Biochemist: This site on the bacterial protein DsrO, a putative sulfite reductase-associated electron transfer protein, mixes greasy side chains with charges and exposed backbone. How does a nanobody cover the grease without leaving polar groups buried and unpaired?

The target sequence is: MNEQRREFIRLAGMGFLASVGATCGLMSSAPLEATDLTVFADSGNGAVRWGMLVDTRKCREGCNKCIESCHTVHNVPDFASAKERVQWIEKRPVASLFSERKALPAQSATLPALCNHCAKAPCVTACPTSAIFRRYDGIVGLDFHRCIGCRACMTACPYSAISFNWKAPRPAIKSLSDGYPTREQGMVEKCNFCSERLAKGLMPACAESCPEHALVFGNLNDPASEIRTLLASSRTLQRKAEQGTKPSVFYII

The starting nanobody is: QVQLVESGGGLVQPGGSLRLSCVDSRSDPIPHPTNWYRQAPGKERELVAALLLFDSTDYADSVKGRFTISRDNAKNTVYLQMRDLKPEDTAVYYCNLRPRLGEPRSPWGQGTQVTVSS

A model of the two together, with the target as the first chain:
């Protein structure tokens, strides 16, 4: 009950400040509505920190190209039943993404939602075998060989971004891609920021397939990157920021 | 660095057809996604057609139903088939890749001029 009434407001904060004094400003407590740039400062590694930005103003009504490409590339099974559905990315009603914040200037009734690759990921803490882990580049990865199917990560994730293979997935895959392994019954799976594609210098499939360039992927630690430029110049929100997960996915509003 | 070369432009009458070709300068396979753009005099370059992963396609509203983007893997060529051409389609047409991770956009080619005259 109380979580339904919480306001989930994140606004694009200050323009990017490159001066030495901006380091202190970046660590200052911004309003809850502002983008939390301290996530970049707290990475510990600093070399690369991957993030995704969804431009709600550009996502086209009725378009599913991001879902289609992601699920084809990653051999995501296509089960008809909602109880059995496996998804790495989905489009969800705008009202369901942000509690209390219903009036976004979105062109589409639905917007992309994927794993937030949280800097303080509760799914990592919950995994008893370390099958889910956080990489130094900020990606929350999953080693299928270590997964015991306990689903603790699904309970821990506040975004419902983790799916479980209730049935054998191979028969529900129309056309096998040879670029990514299939999973087995009794395993979880989730968006991995296309880590196998990044290793080859390729963009995530969802971003590459968006005709409107509504999905922007980049290095949050690179001030010259498109994602950093947009974060500095736009109002943005993160989903359920008050949960303390520190999401790496941002929404332009 | 991939360099793409456009060809197949020309002068046509309204209602006519042209097929533009896009090839790698070394005849190598063209990586996805590959897009066609156009730039009319005094205007900004605009996306016309996109060839996305798994040969999914998308088109600007102004050309939808008249233009078709396609690929011939045997010839390592991406095509833009233009039908029912109109004077407002007059522009220099370019093909280019979407930017790769951590890299700037690939260089623009010379383009190929399409002129639709009444």
């Amino acid at each position: 009950m109380n979580e339904q009434r919480r306001e989930f407001i994140r606004l694009a904060g200050m323009g990017f400040l490159a001066s030495v004094g901006a380091t202190c400003g970046l660590m200052s407590s911004a309003p809850l509505e502002a983008t939390d740039l301290t996530v970049f400062a707290d990475s510990g590694n600093g070399a690369v920190r991957w993030g995704m930005l969804v431009d709600t103003r550009k996502c086209r009504e009725g378009c599913n190209k991001c879902i289609e490409s992601c699920h084809t590339v990653h051999n995501v099974p296509d089960f008809a039943s909602a109880k059995e559905r496996v998804q790495w990315i989905e489009k969800r009603p705008v009202a369901s993404l942000f509690s209390e914040r219903k009036a976004l200037p979105a062109q589409s009734a639905t917007l992309p939602a994927l794993c937030n690759h949280c800097a303080k990921a509760p799914c990592v803490t919950a995994c008893p075998t370390s099958a889910i882990f956080r990489r130094y580049d900020g990606i929350v990865g999953l080693d299928f060989h270590r997964c015991i199917g306990c689903r603790a990560c699904m309970t821990a994730c506040p975004y419902s971004a983790i799916s479980f293979n209730w049935k054998a997935p191979r028969p529900a895959i129309k056309s096998l891609s040879d670029g990514y392994p299939t999973r087995e019954q009794g395993m979880v799976e989730k968006c991995n920021f296309c880590s196998e594609r990044l290793a080859k210098g390729l963009m995530p499939a969802c971003a590459e397939s968006c005709p409107e360039h509504a999905l922007v992927f980049g290095n949050l630690n690179d001030p010259a990157s498109e994602i950093r430029t947009l974060l500095a110049s736009s109002r943005t929100l993160q989903r359920k920021a008050e949960q303390g997960t520190k999401p790496s996915v941002f929404y332009i509003i | 660095q991939v360099q793409l070369v456009e060809s197949g432009g020309g002068l046509v009458q309204p209602g006519g057809s042209l097929r533009l070709s896009c090839v790698d300068s070394r005849s190598d396979p063209i990586p996805h996604p590959t897009n066609w753009y156009r730039q009319a005099p005094g205007k900004e370059r605009e996306l016309v057609a996109a060839l996305l992963l798994f040969d999914s396609t998308d088109y600007a509203d102004s050309v939808k139903g008249r233009f078709t983007i396609s690929r011939d893997n045997a010839k390592n060529t991406v095509y833009l088939q233009m039908r029912d051409l109109k004077p407002e389609d007059t522009a220099v047409y370019y093909c280019n890749l979407r930017p790769r991770l951590g890299e700037p956009r690939s260089p623009w080619g010379q383009g190929t001029q399409v002129t639709v005259s009444s």

Structural biologist: We can compare single replacements in the binder with the working design, meaning the best so far. All structures and binding effects here are computed predictions, not experimental results. Numbering runs sequentially along each chain, without an antibody scheme.

Biochemist: Is the P99D variant, in CDR3, worse at binding than the starting design?

Structural biologist: Yes, it is predicted to be far worse. Proline only grazes target M203, yet with aspartate no reliable binding arrangement emerges. The rigid ring may help shape the loop, so it stays.

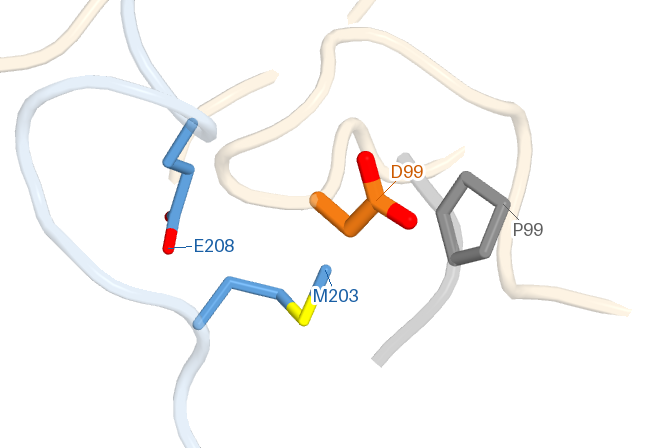
P99D overlaid on the earlier pose near target M203 and E208, with the old side chain gray, the new one orange and target residues blue. Here and below, any dashes link polar atoms that lie close in one sampled model; a bond that most other predictions lack is treated as absent in the text.

Biochemist: Does L53F, in CDR2, undermine what the working design does well?

Structural biologist: Yes, severely, in the prediction. Leucine rests against target A205, while the phenylalanine variant cannot be placed with confidence. The ring is also hydrophobic, but probably the wrong shape.

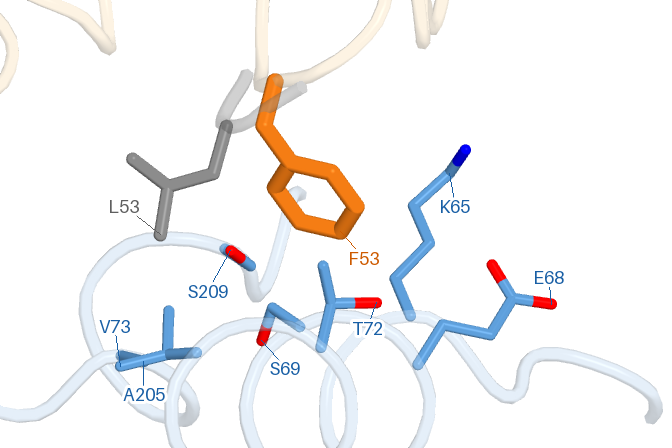
L53F overlaid on the earlier pose, with target residues including S69, A205 and S209.

Biochemist: Does R100T, in CDR3, weaken or strengthen the grip?

Structural biologist: It greatly weakens the predicted grip. Arginine merely brushes target G201, L202 and M203, but threonine leaves the binder's placement uncertain. Such light contacts don't explain so large a loss.

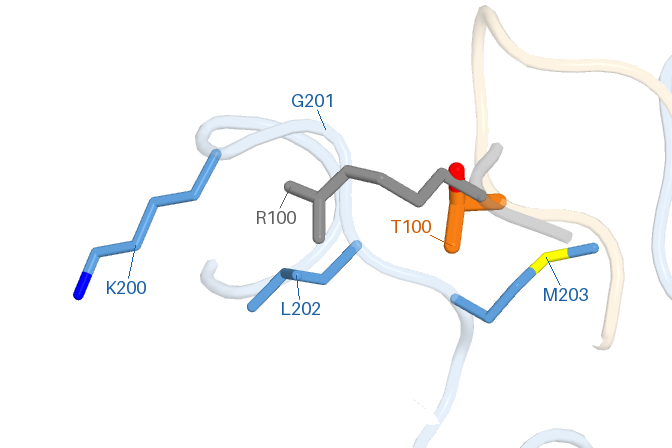
R100T beside target K200, G201, L202 and M203.

Biochemist: Is the F54K variant, in CDR2, a worse binder?

Structural biologist: Yes, far worse, as modelled. Phenylalanine lies against T72 and V73 on a target helix, and lysine yields no dependable complex. A flexible, charged chain is presumably poor cover for their methyl groups.

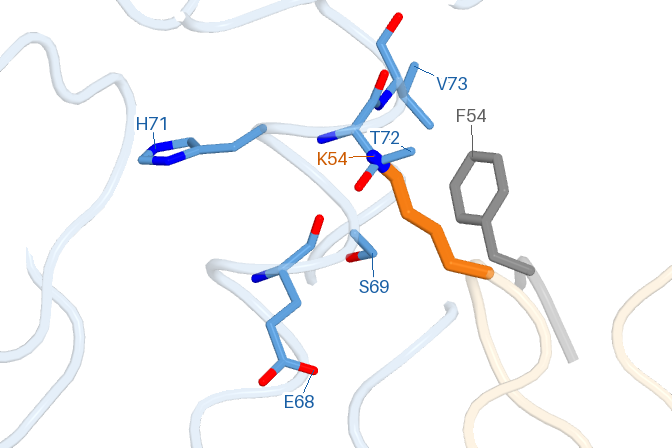
F54K overlaid on the earlier pose near target S69, T72 and V73.

Biochemist: Does P33G, in CDR1, undermine the working design?

Structural biologist: No, it improves predicted binding and is carried forward. Proline sits against target E208, whereas glycine makes no lasting contact. The contacts don't explain the gain, though a freer backbone might help.

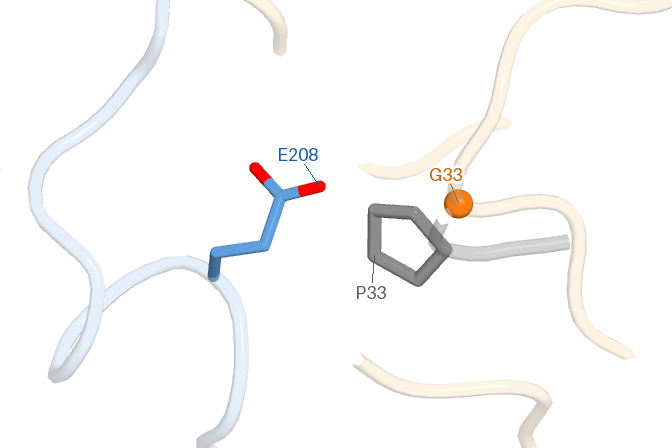
P33G beside target E208.

Biochemist: Does D58E, in CDR2, loosen or tighten the hold?

Structural biologist: It loosens the predicted hold. Aspartate forms a salt bridge with target R60 and touches P211. Glutamate keeps both, adds a bridge to target K65 and lies along both basic side chains, while binder Y59 gains a backbone hydrogen bond to R60. The extra contacts bring no net benefit, perhaps because the longer chain costs more to fix in place.

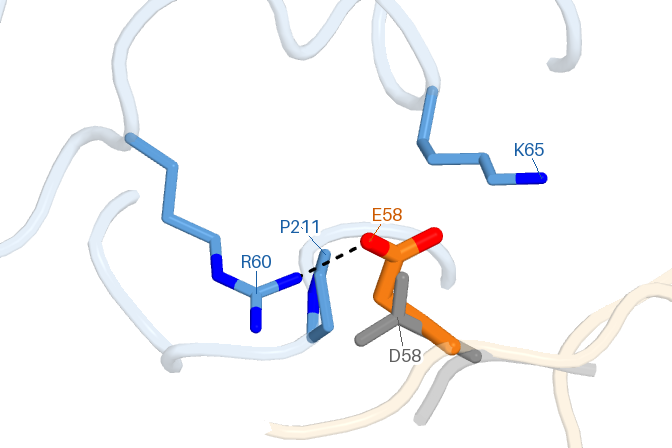
D58E with target R60, K65 and P211.

Biochemist: Is the R98Y variant, in CDR3, worse at binding?

Structural biologist: No, it is predicted to be far better, and it becomes the working design. Arginine leans on target E208 and hydrogen bonds to its backbone. Tyrosine nestles among target M203, A207, E208 and H213, which suggests that a flat ring fills this spot better. Binder L101 also gains a backbone-to-backbone hydrogen bond with target G201, although it loses target M203, and binder P99 loses target H213.

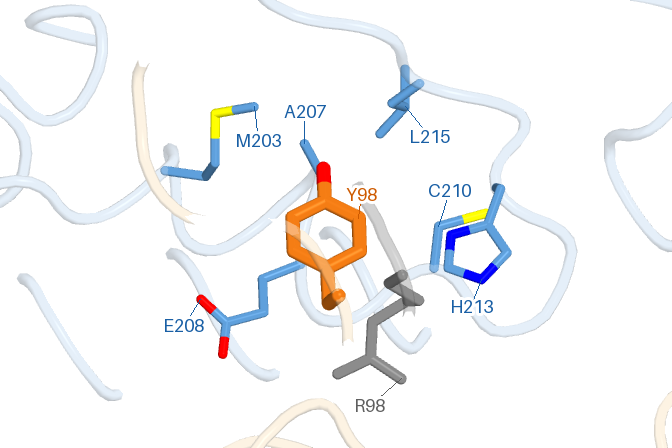
R98Y among target M203, A207, E208 and H213.

Biochemist: Does E103F, in CDR3, undermine that design?

Structural biologist: Yes, predicted binding falls sharply. Neither side chain makes steady contact with the target. Binder L101 trades its bond with target G201 for contact with M203, and binder Y98 gains hydrogen bonds to the target backbone at A207 and L215. The loop may shift, but these changes don't clearly account for the drop.

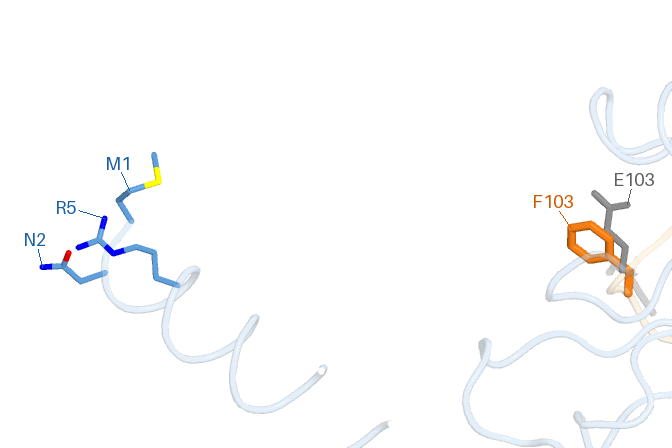
E103F with target M1, N2 and R5.

Biochemist: Does L101S, in the same loop, weaken or strengthen the grip?

Structural biologist: It weakens the modelled grip greatly. Leucine fits against target W50, L198, G201 and F217. Serine keeps the backbone bond and adds hydrogen bonds to the target backbone at G201 and L202, but these apparently cannot replace burial of a hydrophobic patch. Elsewhere, binder Y98 gains a bond to target A207, while binder L47 loses target P211 and binder R105 loses its salt bridge to target E226.

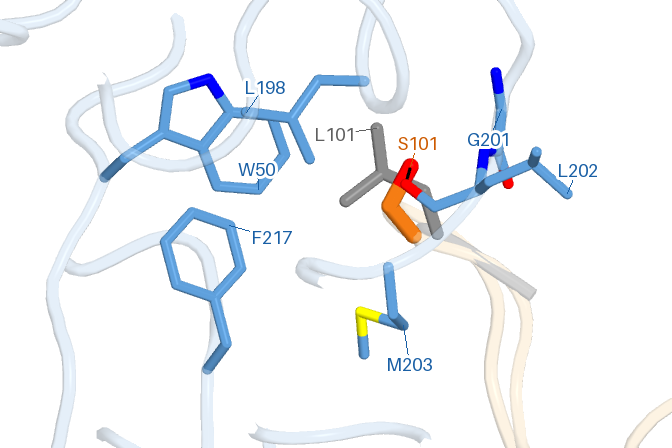
L101S with target W50, L198, G201, L202 and F217.

Biochemist: Is the Y98G variant worse than the working design?

Structural biologist: Yes, it is computed to be worse. Glycine gives up the ring's contacts with target M203, A207, E208 and H213, probably leaving that surface uncovered. The binder also loses its bond to target G201 and its bridge to E226, although binder P99 picks up target H213 and binder L101 picks up target L202.

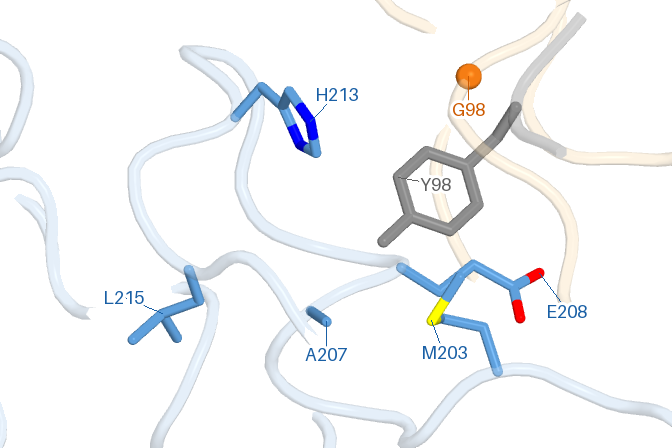
Y98G with target M203, A207, E208 and H213.

Biochemist: Back in CDR2, does L53R undermine binding?

Structural biologist: Yes, badly, by prediction. Leucine now touches both A205 and E208 on the target, and with arginine the binder finds no convincing position. Despite the nearby acid, this spot seems to prefer a compact nonpolar group.

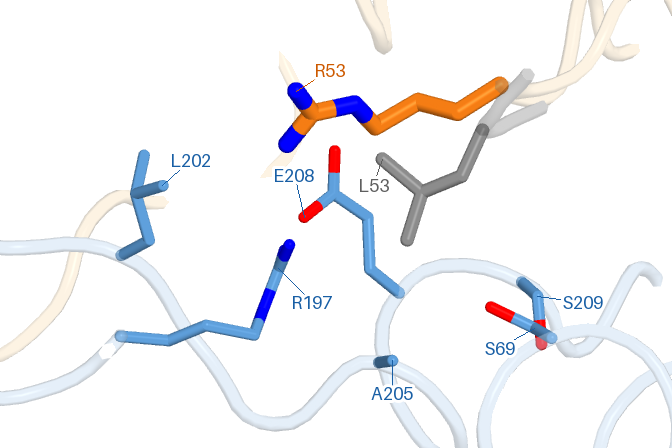
L53R near target R197, A205, E208 and S209.

Biochemist: Does L53Q loosen or tighten the hold?

Structural biologist: It loosens the predicted hold greatly. Leucine's fit against target A205 and E208 again gives way to an uncertain complex. With phenylalanine, arginine and glutamine all faring poorly, I infer that both shape and hydrophobicity matter.

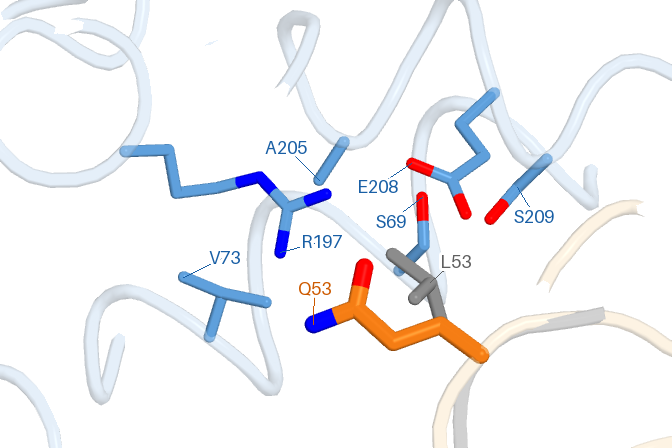
L53Q overlaid on the earlier pose near target A205, E208 and S209.

Biochemist: Is the D58N variant a worse binder?

Structural biologist: Yes, it is expected to be far worse. Aspartate pairs with target R60 beside P211, while asparagine, similar in size but neutral, gives no trustworthy arrangement. Together with the glutamate result, this suggests a need for negative charge on a short side chain.

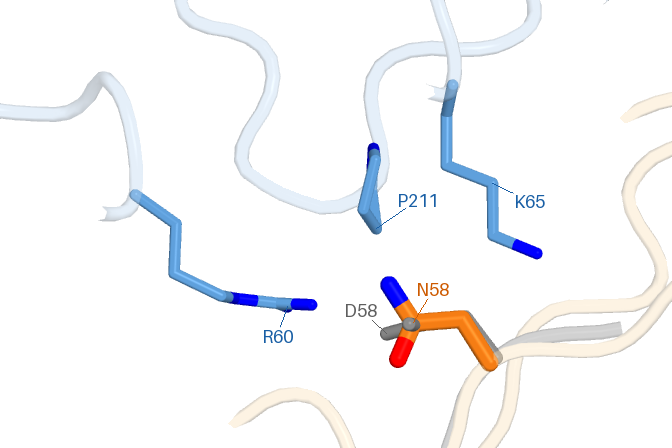
D58N overlaid on the earlier pose with target R60, K65 and P211.

Biochemist: Does Y98W undermine what CDR3 already does?

Structural biologist: Yes, the predicted loss is large. Tryptophan still touches target E208 and H213 but exchanges M203 and A207 for C210 and P211. Binder L101 regains target M203 and loses its bond to G201. The bigger ring probably cannot sit where tyrosine does.

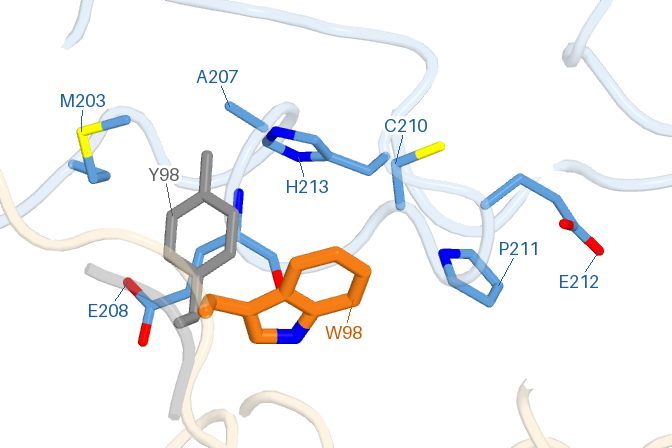
Y98W among target M203, A207, E208, C210, P211 and H213.

Biochemist: Does G102A, in CDR3, weaken or strengthen the grip?

Structural biologist: It weakens the computed grip. Neither residue holds a steady target contact, and binder Y98 gains a hydrogen bond to the backbone of target A207, so the contacts offer no explanation. Glycine may allow a turn that alanine strains.

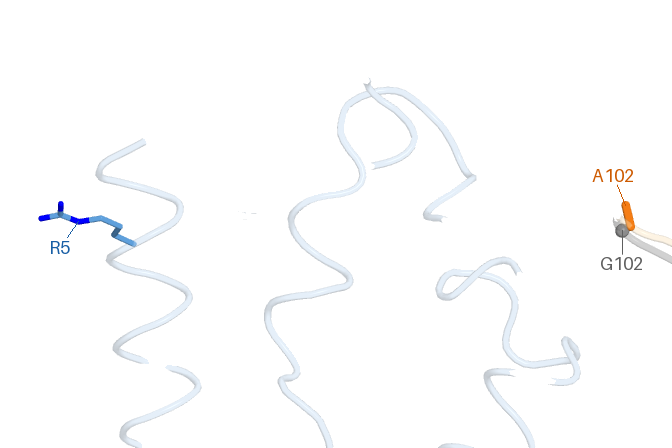
G102A with target R5.

Biochemist: Is the F54N variant worse at binding?

Structural biologist: Yes, worse, in the prediction. Asparagine only skims target S69, T72 and V73, whereas phenylalanine presses on the latter two. As with lysine, a polar group seems a poor substitute for the broad nonpolar ring.

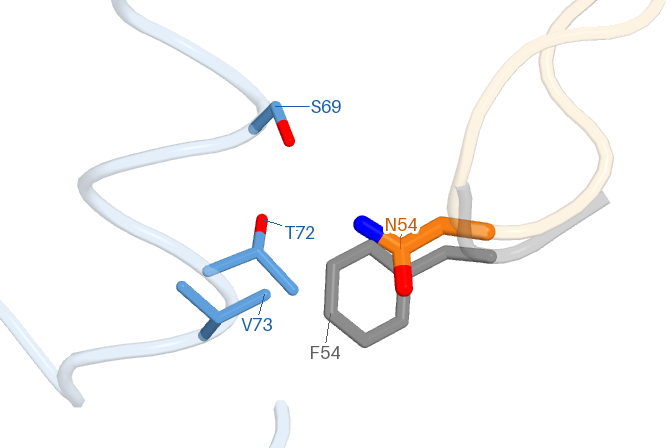
F54N beside target S69, T72 and V73.

Biochemist: Does H32T, in CDR1, undermine the working design?

Structural biologist: No, it builds on it, with better predicted binding, and is kept. Histidine hardly reaches target E208, while threonine settles against it. The backbone of binder G33 now hydrogen bonds to E208, binder N35 bonds to the backbone of target P211, and binder L101 regains target M203. The smaller side chain may let the loop lie closer.

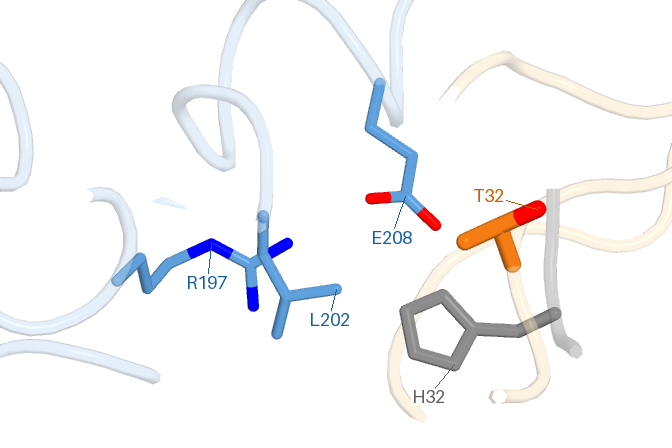
H32T with target R197, L202 and E208.

Biochemist: Which design is best overall?

Structural biologist: The one carrying H32T, P33G and R98Y, which is predicted to bind far better than the start, with a confidently modelled interface.

Its sequence is: QVQLVESGGGLVQPGGSLRLSCVDSRSDPIPTGTNWYRQAPGKERELVAALLLFDSTDYADSVKGRFTISRDNAKNTVYLQMRDLKPEDTAVYYCNLYPRLGEPRSPWGQGTQVTVSS

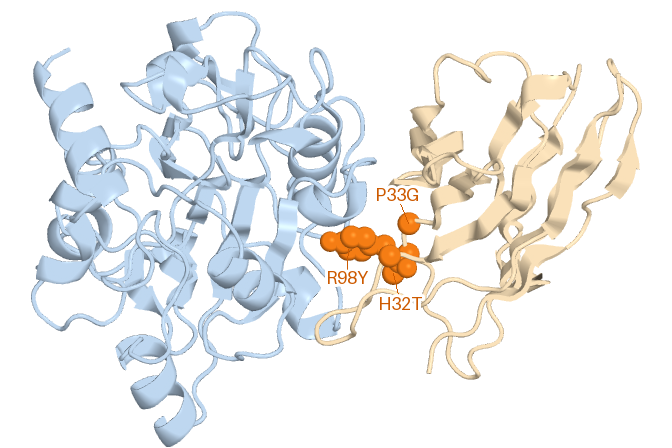
The final complex, with the target pale blue, the binder pale orange and side chains that differ from the start as orange spheres.

Biochemist: So what does this target want from a binder?

Structural biologist: The predictions favor closely fitted leucines and aromatic rings: L101 on the target's W50, L198 and F217, L53 on its A205, and F54 on its T72 and V73. At binder position 98, tyrosine suits the surface between target M203 and H213 better than arginine, glycine or tryptophan.

Around these, they favor a short acid at binder position 58 facing target R60, and small residues at 32 and 33 beside target E208. Binder S56 and T57 hydrogen bond to target K65, and binder R105 pairs with target E226, though no variant tests those positions.

They argue against polar replacements at binder positions 53, 54 and 101, and against extra bulk at 53 or 98. They also favor keeping CDR3's P99, R100, G102 and E103, where each replacement tried does harm despite little direct contact. Added hydrogen bonds or salt bridges alone are no assurance of better predicted binding.